# Side chains at the interface of a minibinder and a Cytophagales nucleotidyltransferase

The target is a nucleotidyltransferase from Cytophagales.

Target sequence: MEYNRAILDIFAIFNSSSVNYLIVGGTAVAYYGYSRKSTNNAGKATNKPDLDFWYNPSYENYFKLLNALEQLGKDVTEYREDPSPDPKNSFFRLEFDDYTLDLLPRIKAPLKFNASFAKKNISQYEDIEIPFISLEDLIQDKETFPRQKDINDIEHLRKF

Starting binder: QEVEVYPFSIVDAVKDYAEAQASSSSSSSSSESAAEALKAKLKDEGYDDDEETLRRFLYLFAQ

All structures and binding effects described here are predicted by computation, and none is measured.

## The binder's N-terminal strand

The first mutant changes V to E at position 5 and Y to D at position 6, and is expected to reduce affinity relative to the starting binder. That binder remains the template, the best design so far and the basis for the next mutant. Its V5 rests against target Y79, S90 and F92, while the backbone of its Y6 pairs with that of target F91. The mutant has no reliable docked structure, plausibly because charges are costly to bury beside aromatic rings.

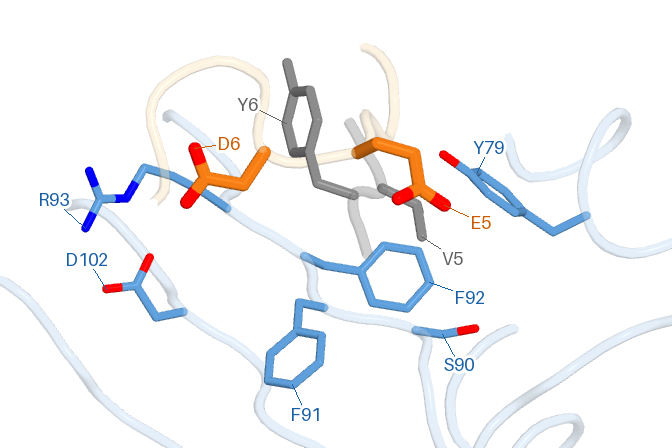
V to E at position 5 and Y to D at position 6 near target Y79, F91 and F92, with old side chains gray, new ones orange and target residues blue. Dashes in these pictures mark polar contacts in a single prediction; a bond that most other predictions lack is treated as absent in the text.

The next mutant combines V to P at position 3, Y to F at position 6, F to M at position 8 and F to L at position 61. The predicted effect is strongly negative, and the binder cannot be placed with confidence. In the template, V3 lies against target K74, Y79, F92 and L94 and hydrogen bonds to Y79 through its backbone. Proline lacks an amide hydrogen and fits strands poorly, which makes it a suspect, though only one of four.

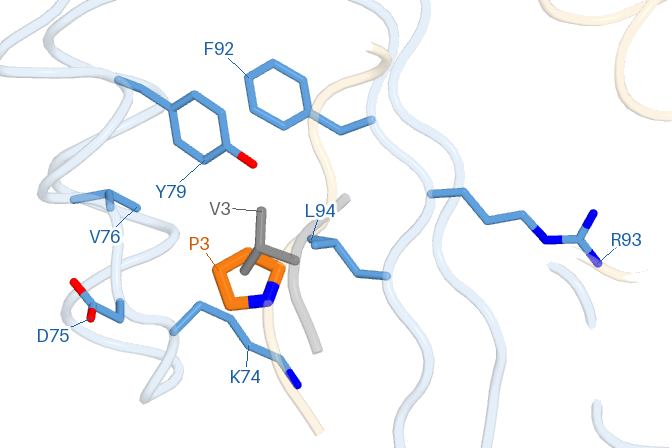
V to P at position 3, with target K74, Y79, F92 and L94.

Changing P to L at position 7 and F to E at position 61 is predicted to be severely damaging. No dependable complex emerges. Binder P7 only grazes target N89 but may shape the transition from strand to helix. Binder F61, in helix 3, lies against target F91 and R93, and glutamate probably cannot replace its broad nonpolar face.

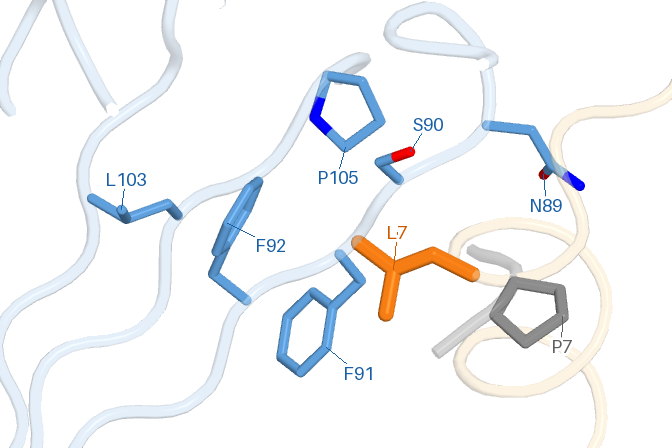
P to L at position 7, overlaid on the template's pose near target N89, S90 and F91.

## Helix 1 and its neighbours

A single edit, D to E at position 12, is expected to enhance affinity greatly. The aspartate has no lasting contact with the target, whereas the glutamate forms a salt bridge with target R106. The extra methylene apparently brings the same charge within reach. Binder S9 also gains a hydrogen bond to target N89, while binder E19 loses one to the backbone of target Q148. This mutant becomes the template.

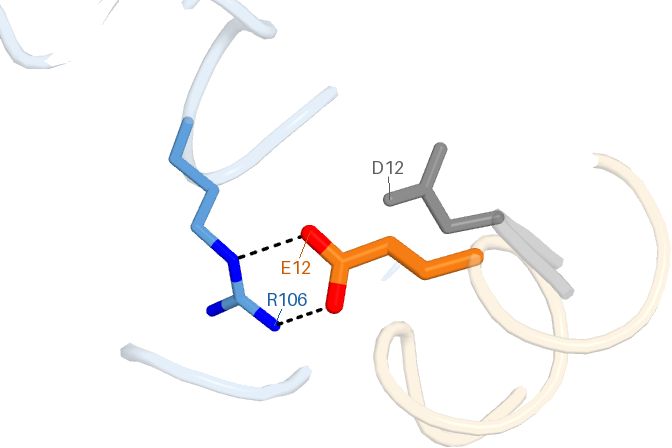
D to E at position 12, with target R106.

Together, F to I at position 8, E to D at position 19, L to V at position 60 and F to Y at position 61 are predicted to weaken binding sharply. Binder D19 and V60 preserve their predecessors' contacts. Binder I8, however, loses target L104 and a hydrogen bond to target N89, and binder Y61 scarcely reaches target F91 and R93. Binder S9 also releases N89, and binder Y6 stops packing against F91. Loosening around N89 and F91 is a likely cause.

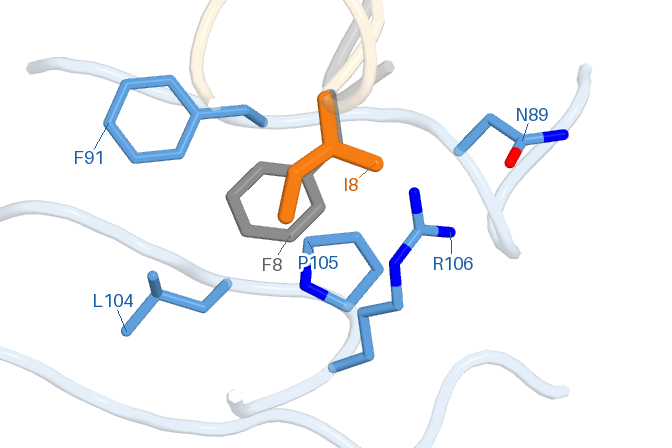
F to I at position 8, with target N89, F91, L104, P105 and R106.

Another mutant carries E to M at position 4, V to M at position 11, E to K at position 12 and L to M at position 60. It is expected to hurt badly and yields no trustworthy pose. Lysine replaces the salt-bridge partner of target R106 with a like charge, which may suffice, although methionine could also disturb the fit of binder position 11 against target F91.

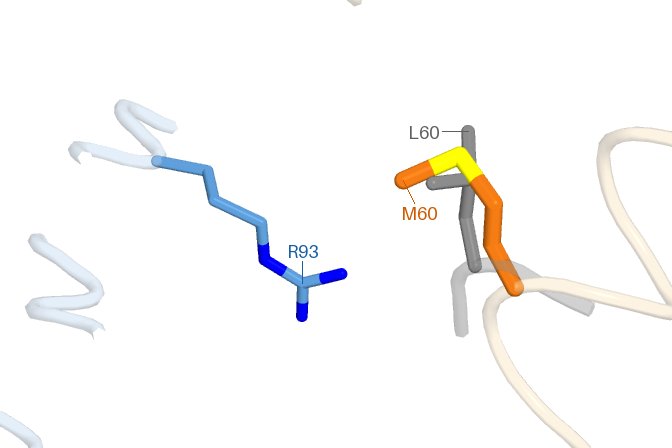
L to M at position 60, overlaid on the template's pose beside target R93.

For Q to N at position 1 with F to M at position 8, the predicted effect is positive. Binder Q1 merely brushes target D75, whereas N1 settles against target K74. Binder M8 retains the backbone hydrogen bonds to target N89 and the packing against target N89, F91, P105 and R106. It gives up target L104, and binder Y6 loses its packing against F91. A flexible, unbranched side chain thus appears able to replace the ring, though neither edit can be credited alone. Both enter the template.

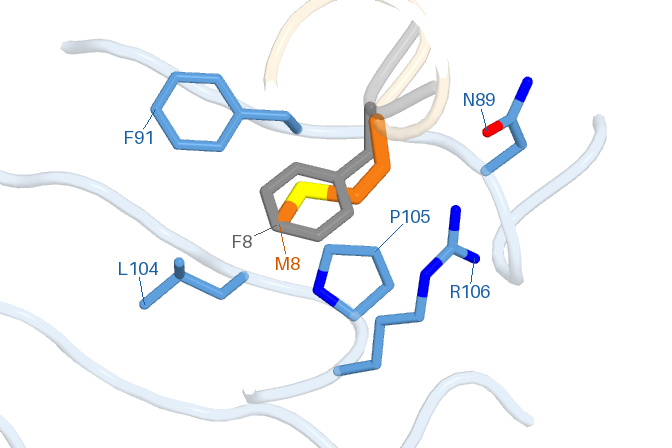
F to M at position 8, with target N89, F91, L104, P105 and R106.

## Helix 3, the C-terminus and the paired strand

Q to N at position 63 is predicted to be tolerated, with no appreciable change. Neither amide engages the target persistently, and the template keeps Q63.

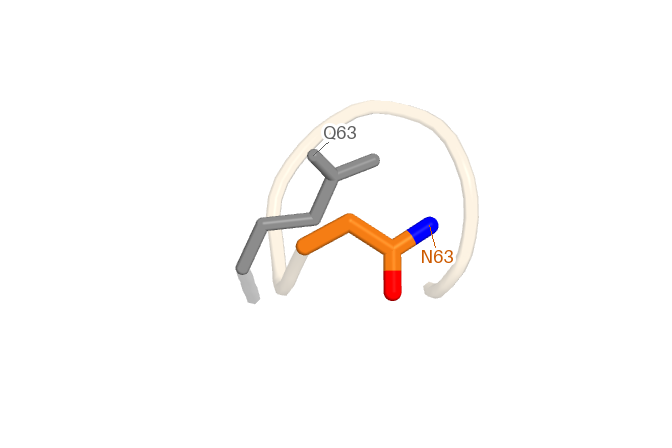
Q to N at position 63, with no target residue close enough to draw.

The pair V to I at position 11 and F to I at position 61 is expected to reduce affinity substantially. Binder I11 still meets target F91, but binder I61 loses F91 and makes only glancing contact with target R93, and the binder shifts on the target. A branched aliphatic chain may be unable to span both residues as the ring does, although added bulk at position 11 could contribute.

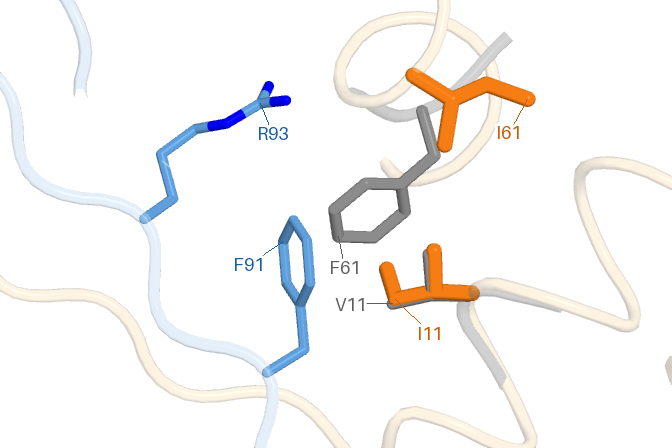
F to I at position 61 and V to I at position 11, with target F91 and R93.

With E to D at position 4 and E to Q at position 19, predicted affinity is essentially unchanged, and the template stands. Binder D4 maintains the backbone pairing with target R93. Binder Q19 only skims target R147, against which E19 packs, while binder N1 gains a backbone bond with target D75. These changes may be minor or may offset each other.

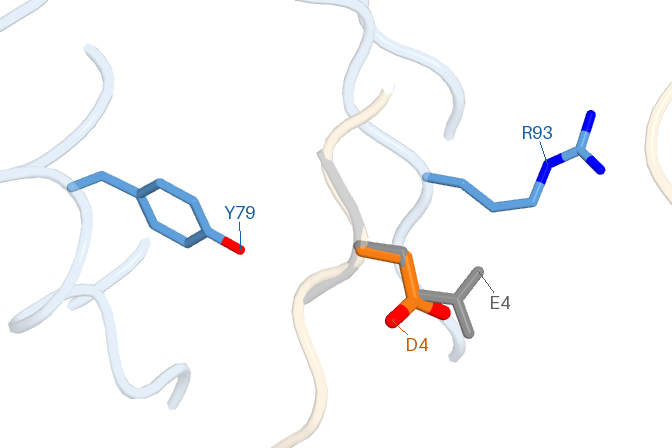
E to D at position 4, with target Y79 and R93.

Introducing E to W at position 4 and L to E at position 60 is predicted to weaken binding. Both binder positions keep their backbone bonds to target R93. Binder E60 adds a salt bridge to R93 but sits near the like charge of target E95, and binder V3 loses contact with target F92. These costs may outweigh the new ion pair.

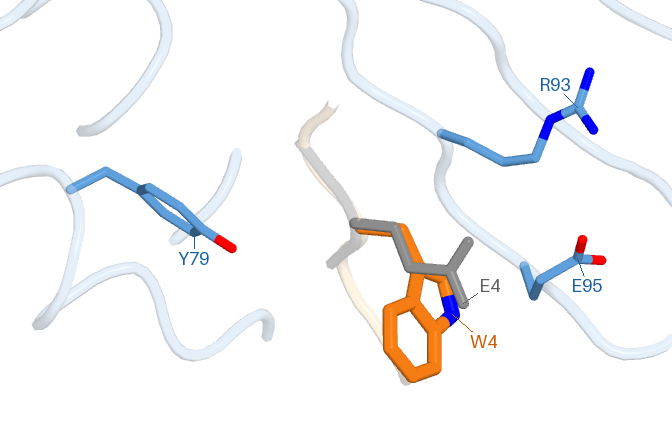
E to W at position 4, with target Y79, R93 and E95.

A further mutant has Y to F at position 6, S to D at position 9, E to Q at position 12 and F to M at position 61. It is predicted to be highly damaging. Binder F6 gains packing against target F91, and binder D9 takes over the salt bridge to target R106 that neutral Q12 cannot make. Yet binder M61 largely withdraws from target F91 and R93, and binder D9 and E45 each lack a former hydrogen bond to target N89. The gains apparently do not cover the losses.

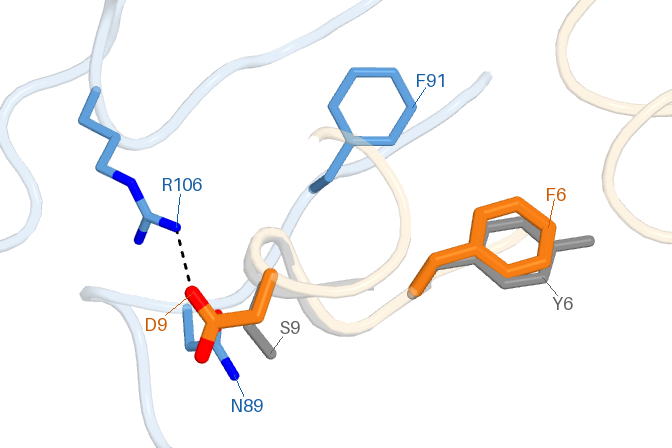
Y to F at position 6 and S to D at position 9, with target N89, F91 and R106.

On its own, L to E at position 60 is expected to hurt. The backbone bond to target R93 survives and a salt bridge joins it, so the contacts do not explain the result. Leucine may support the binder's own packing, and a new ion pair need not repay the cost of stripping water from its charges.

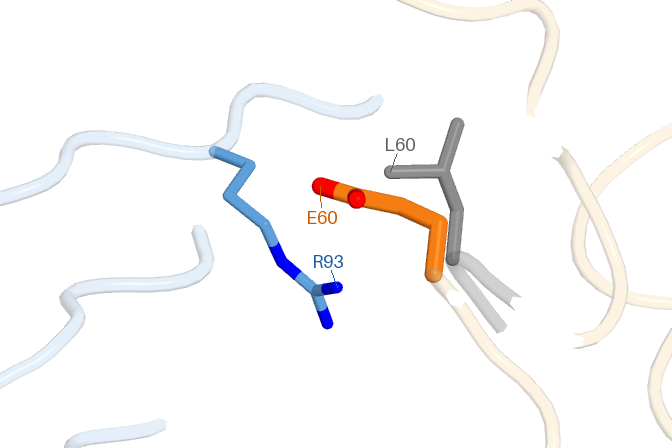
L to E at position 60, with target R93.

## The centre and margins of the interface

The predicted effect of M to H at position 8, K to I at position 15, E to L at position 19 and E to Q at position 45 is strongly negative. The binder finds no convincing placement. Polar histidine may suit the site beside target F91 and P105 poorly. The other edits alter residues near target R147 (binder K15 and E19) and target N89 (binder E45), so the cause remains open.

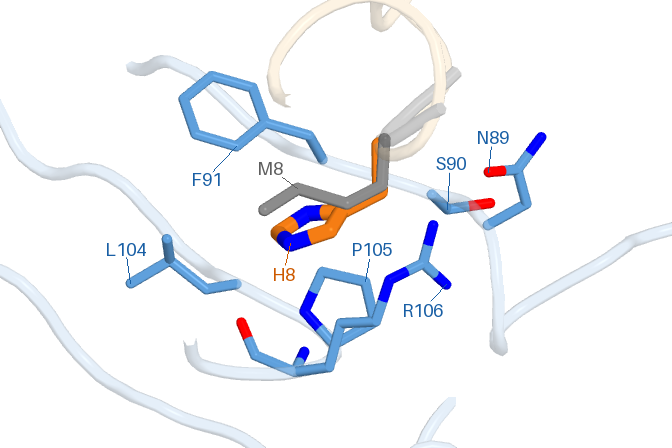
M to H at position 8, overlaid on the template's pose near target N89, F91, P105 and R106.

Combining V to A at position 3, E to D at position 4, S to T at position 9 and K to E at position 15 is predicted to weaken binding greatly. The docked arrangement is uncertain. Since binder D4 is tolerated in an earlier mutant, suspicion falls on the other edits. Alanine may underfill the space beside target Y79 and L94, and threonine may disturb the bonds to target N89.

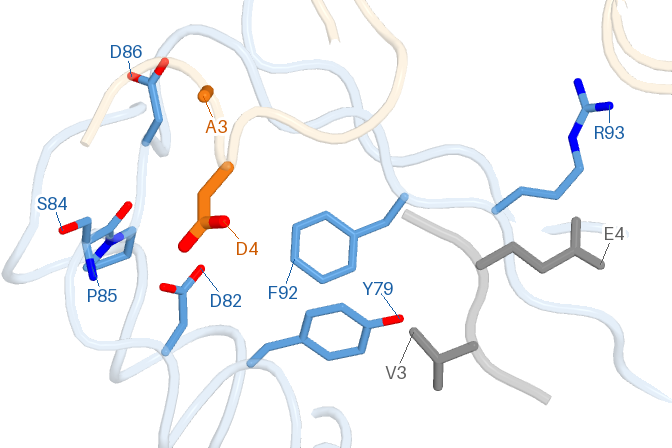
E to D at position 4 and V to A at position 3, overlaid on the template's pose near target Y79, F92 and R93.

E to N at position 2 is expected neither to help nor to hurt, and is not retained. Both side chains leave this binder position in only faint contact with target K74, R93, L94 and E95.

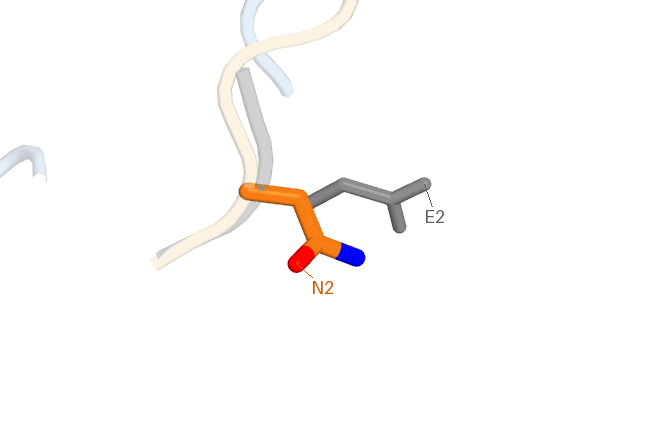
E to N at position 2, with no target residue close enough to draw.

A mutant with E to L at position 4, V to A at position 5, K to D at position 15 and F to Y at position 61 is expected to reduce affinity markedly. Binder L4 and D15 leave their contacts unchanged. Binder A5 no longer reaches target S90, binder Y61 leaves target F91 and R93, and binder S9 loses a hydrogen bond to target N89. Although binder Y6 regains packing against F91, thinner coverage of the target strand probably dominates.

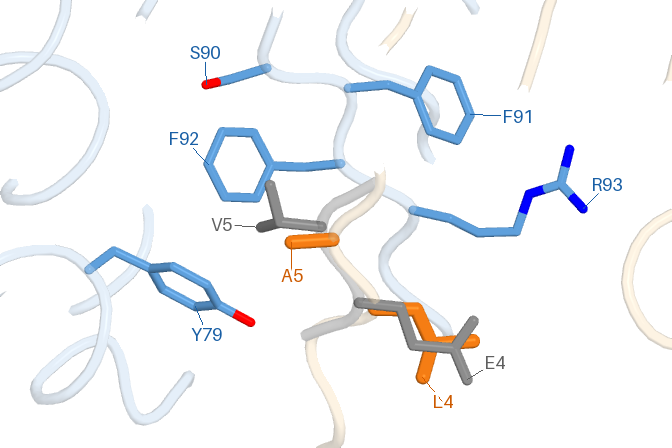
V to A at position 5 and E to L at position 4, with target Y79, S90, F92 and R93.

S to G at position 24 is predicted to be tolerated, without benefit. This binder loop position has no stable target contact in either form, and the template keeps its serine.

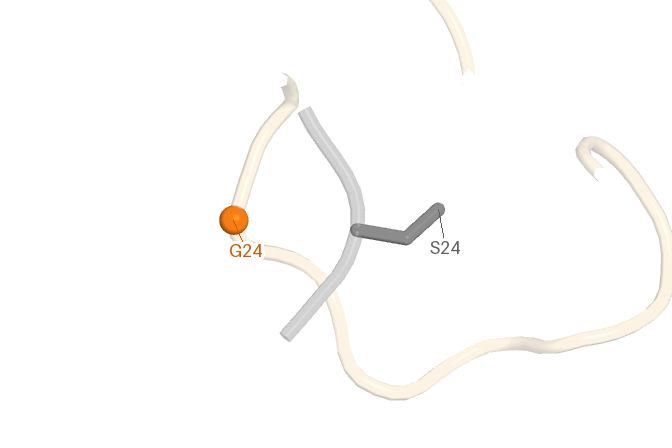
S to G at position 24, with the template overlaid on the mutant's pose and no target residue close enough to draw.

The combination of E to N at position 2, S to E at position 9, S to I at position 31 and Y to R at position 59 is predicted to be advantageous. Binder N2 now packs against target E95 and pairs with its backbone, extending the strand pairing. Binder E9 keeps the backbone bond to target N89 but not serine's additional hydrogen bond. Binder V3 loses its bond to target Y79 and its contact with target F92, and binder E45 releases N89. Binder I31 and R59 make no sustained target contact. Because N2 alone is neutral, the gain presumably depends on the other edits, perhaps through the binder's fold. All four are carried forward.

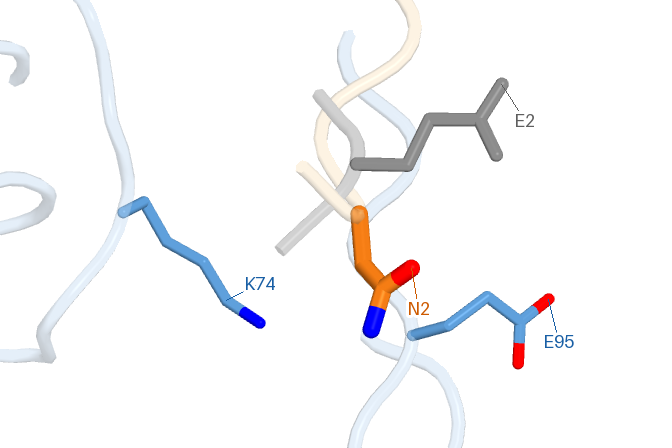
E to N at position 2, with target K74 and E95.

## What the target wants from a binder

This last template is the best design overall. Its modelled interface is confident, and it is predicted to bind far more strongly than the starting binder.

Final binder: NNVEVYPMEIVEAVKDYAEAQASSSSSSSSIESAAEALKAKLKDEGYDDDEETLRRFLRLFAQ

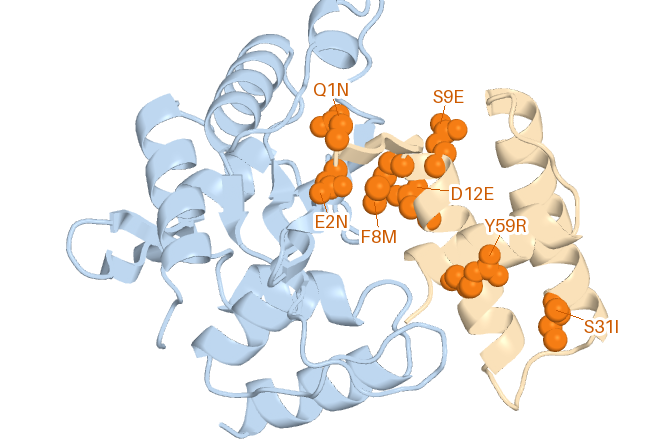
The final complex, with the target pale blue, the binder pale orange and side chains that differ from the start as orange spheres.

The predictions favor a binder strand whose backbone, at positions 2, 4 and 6, pairs with target E95, R93 and F91. They favor valine at binder positions 3 and 5, covering the patch around target Y79, F92 and L94. Target F91 is best surrounded by nonpolar side chains: methionine or phenylalanine at binder position 8, valine at 11 and phenylalanine at 61. The backbone of binder positions 8 and 9 holds target N89. The clearest single preference is for glutamate at binder position 12, which is long enough to reach target R106.

The predictions disfavor glutamate in place of binder L60, despite its salt bridge. Every mutant that replaces binder F61, removes the negative charge at position 12, or puts alanine, proline or a charge in place of V3 or V5 also fares worse, though always alongside other edits. Binder positions 24 and 63 accept the modest changes tried and offer no predicted gain.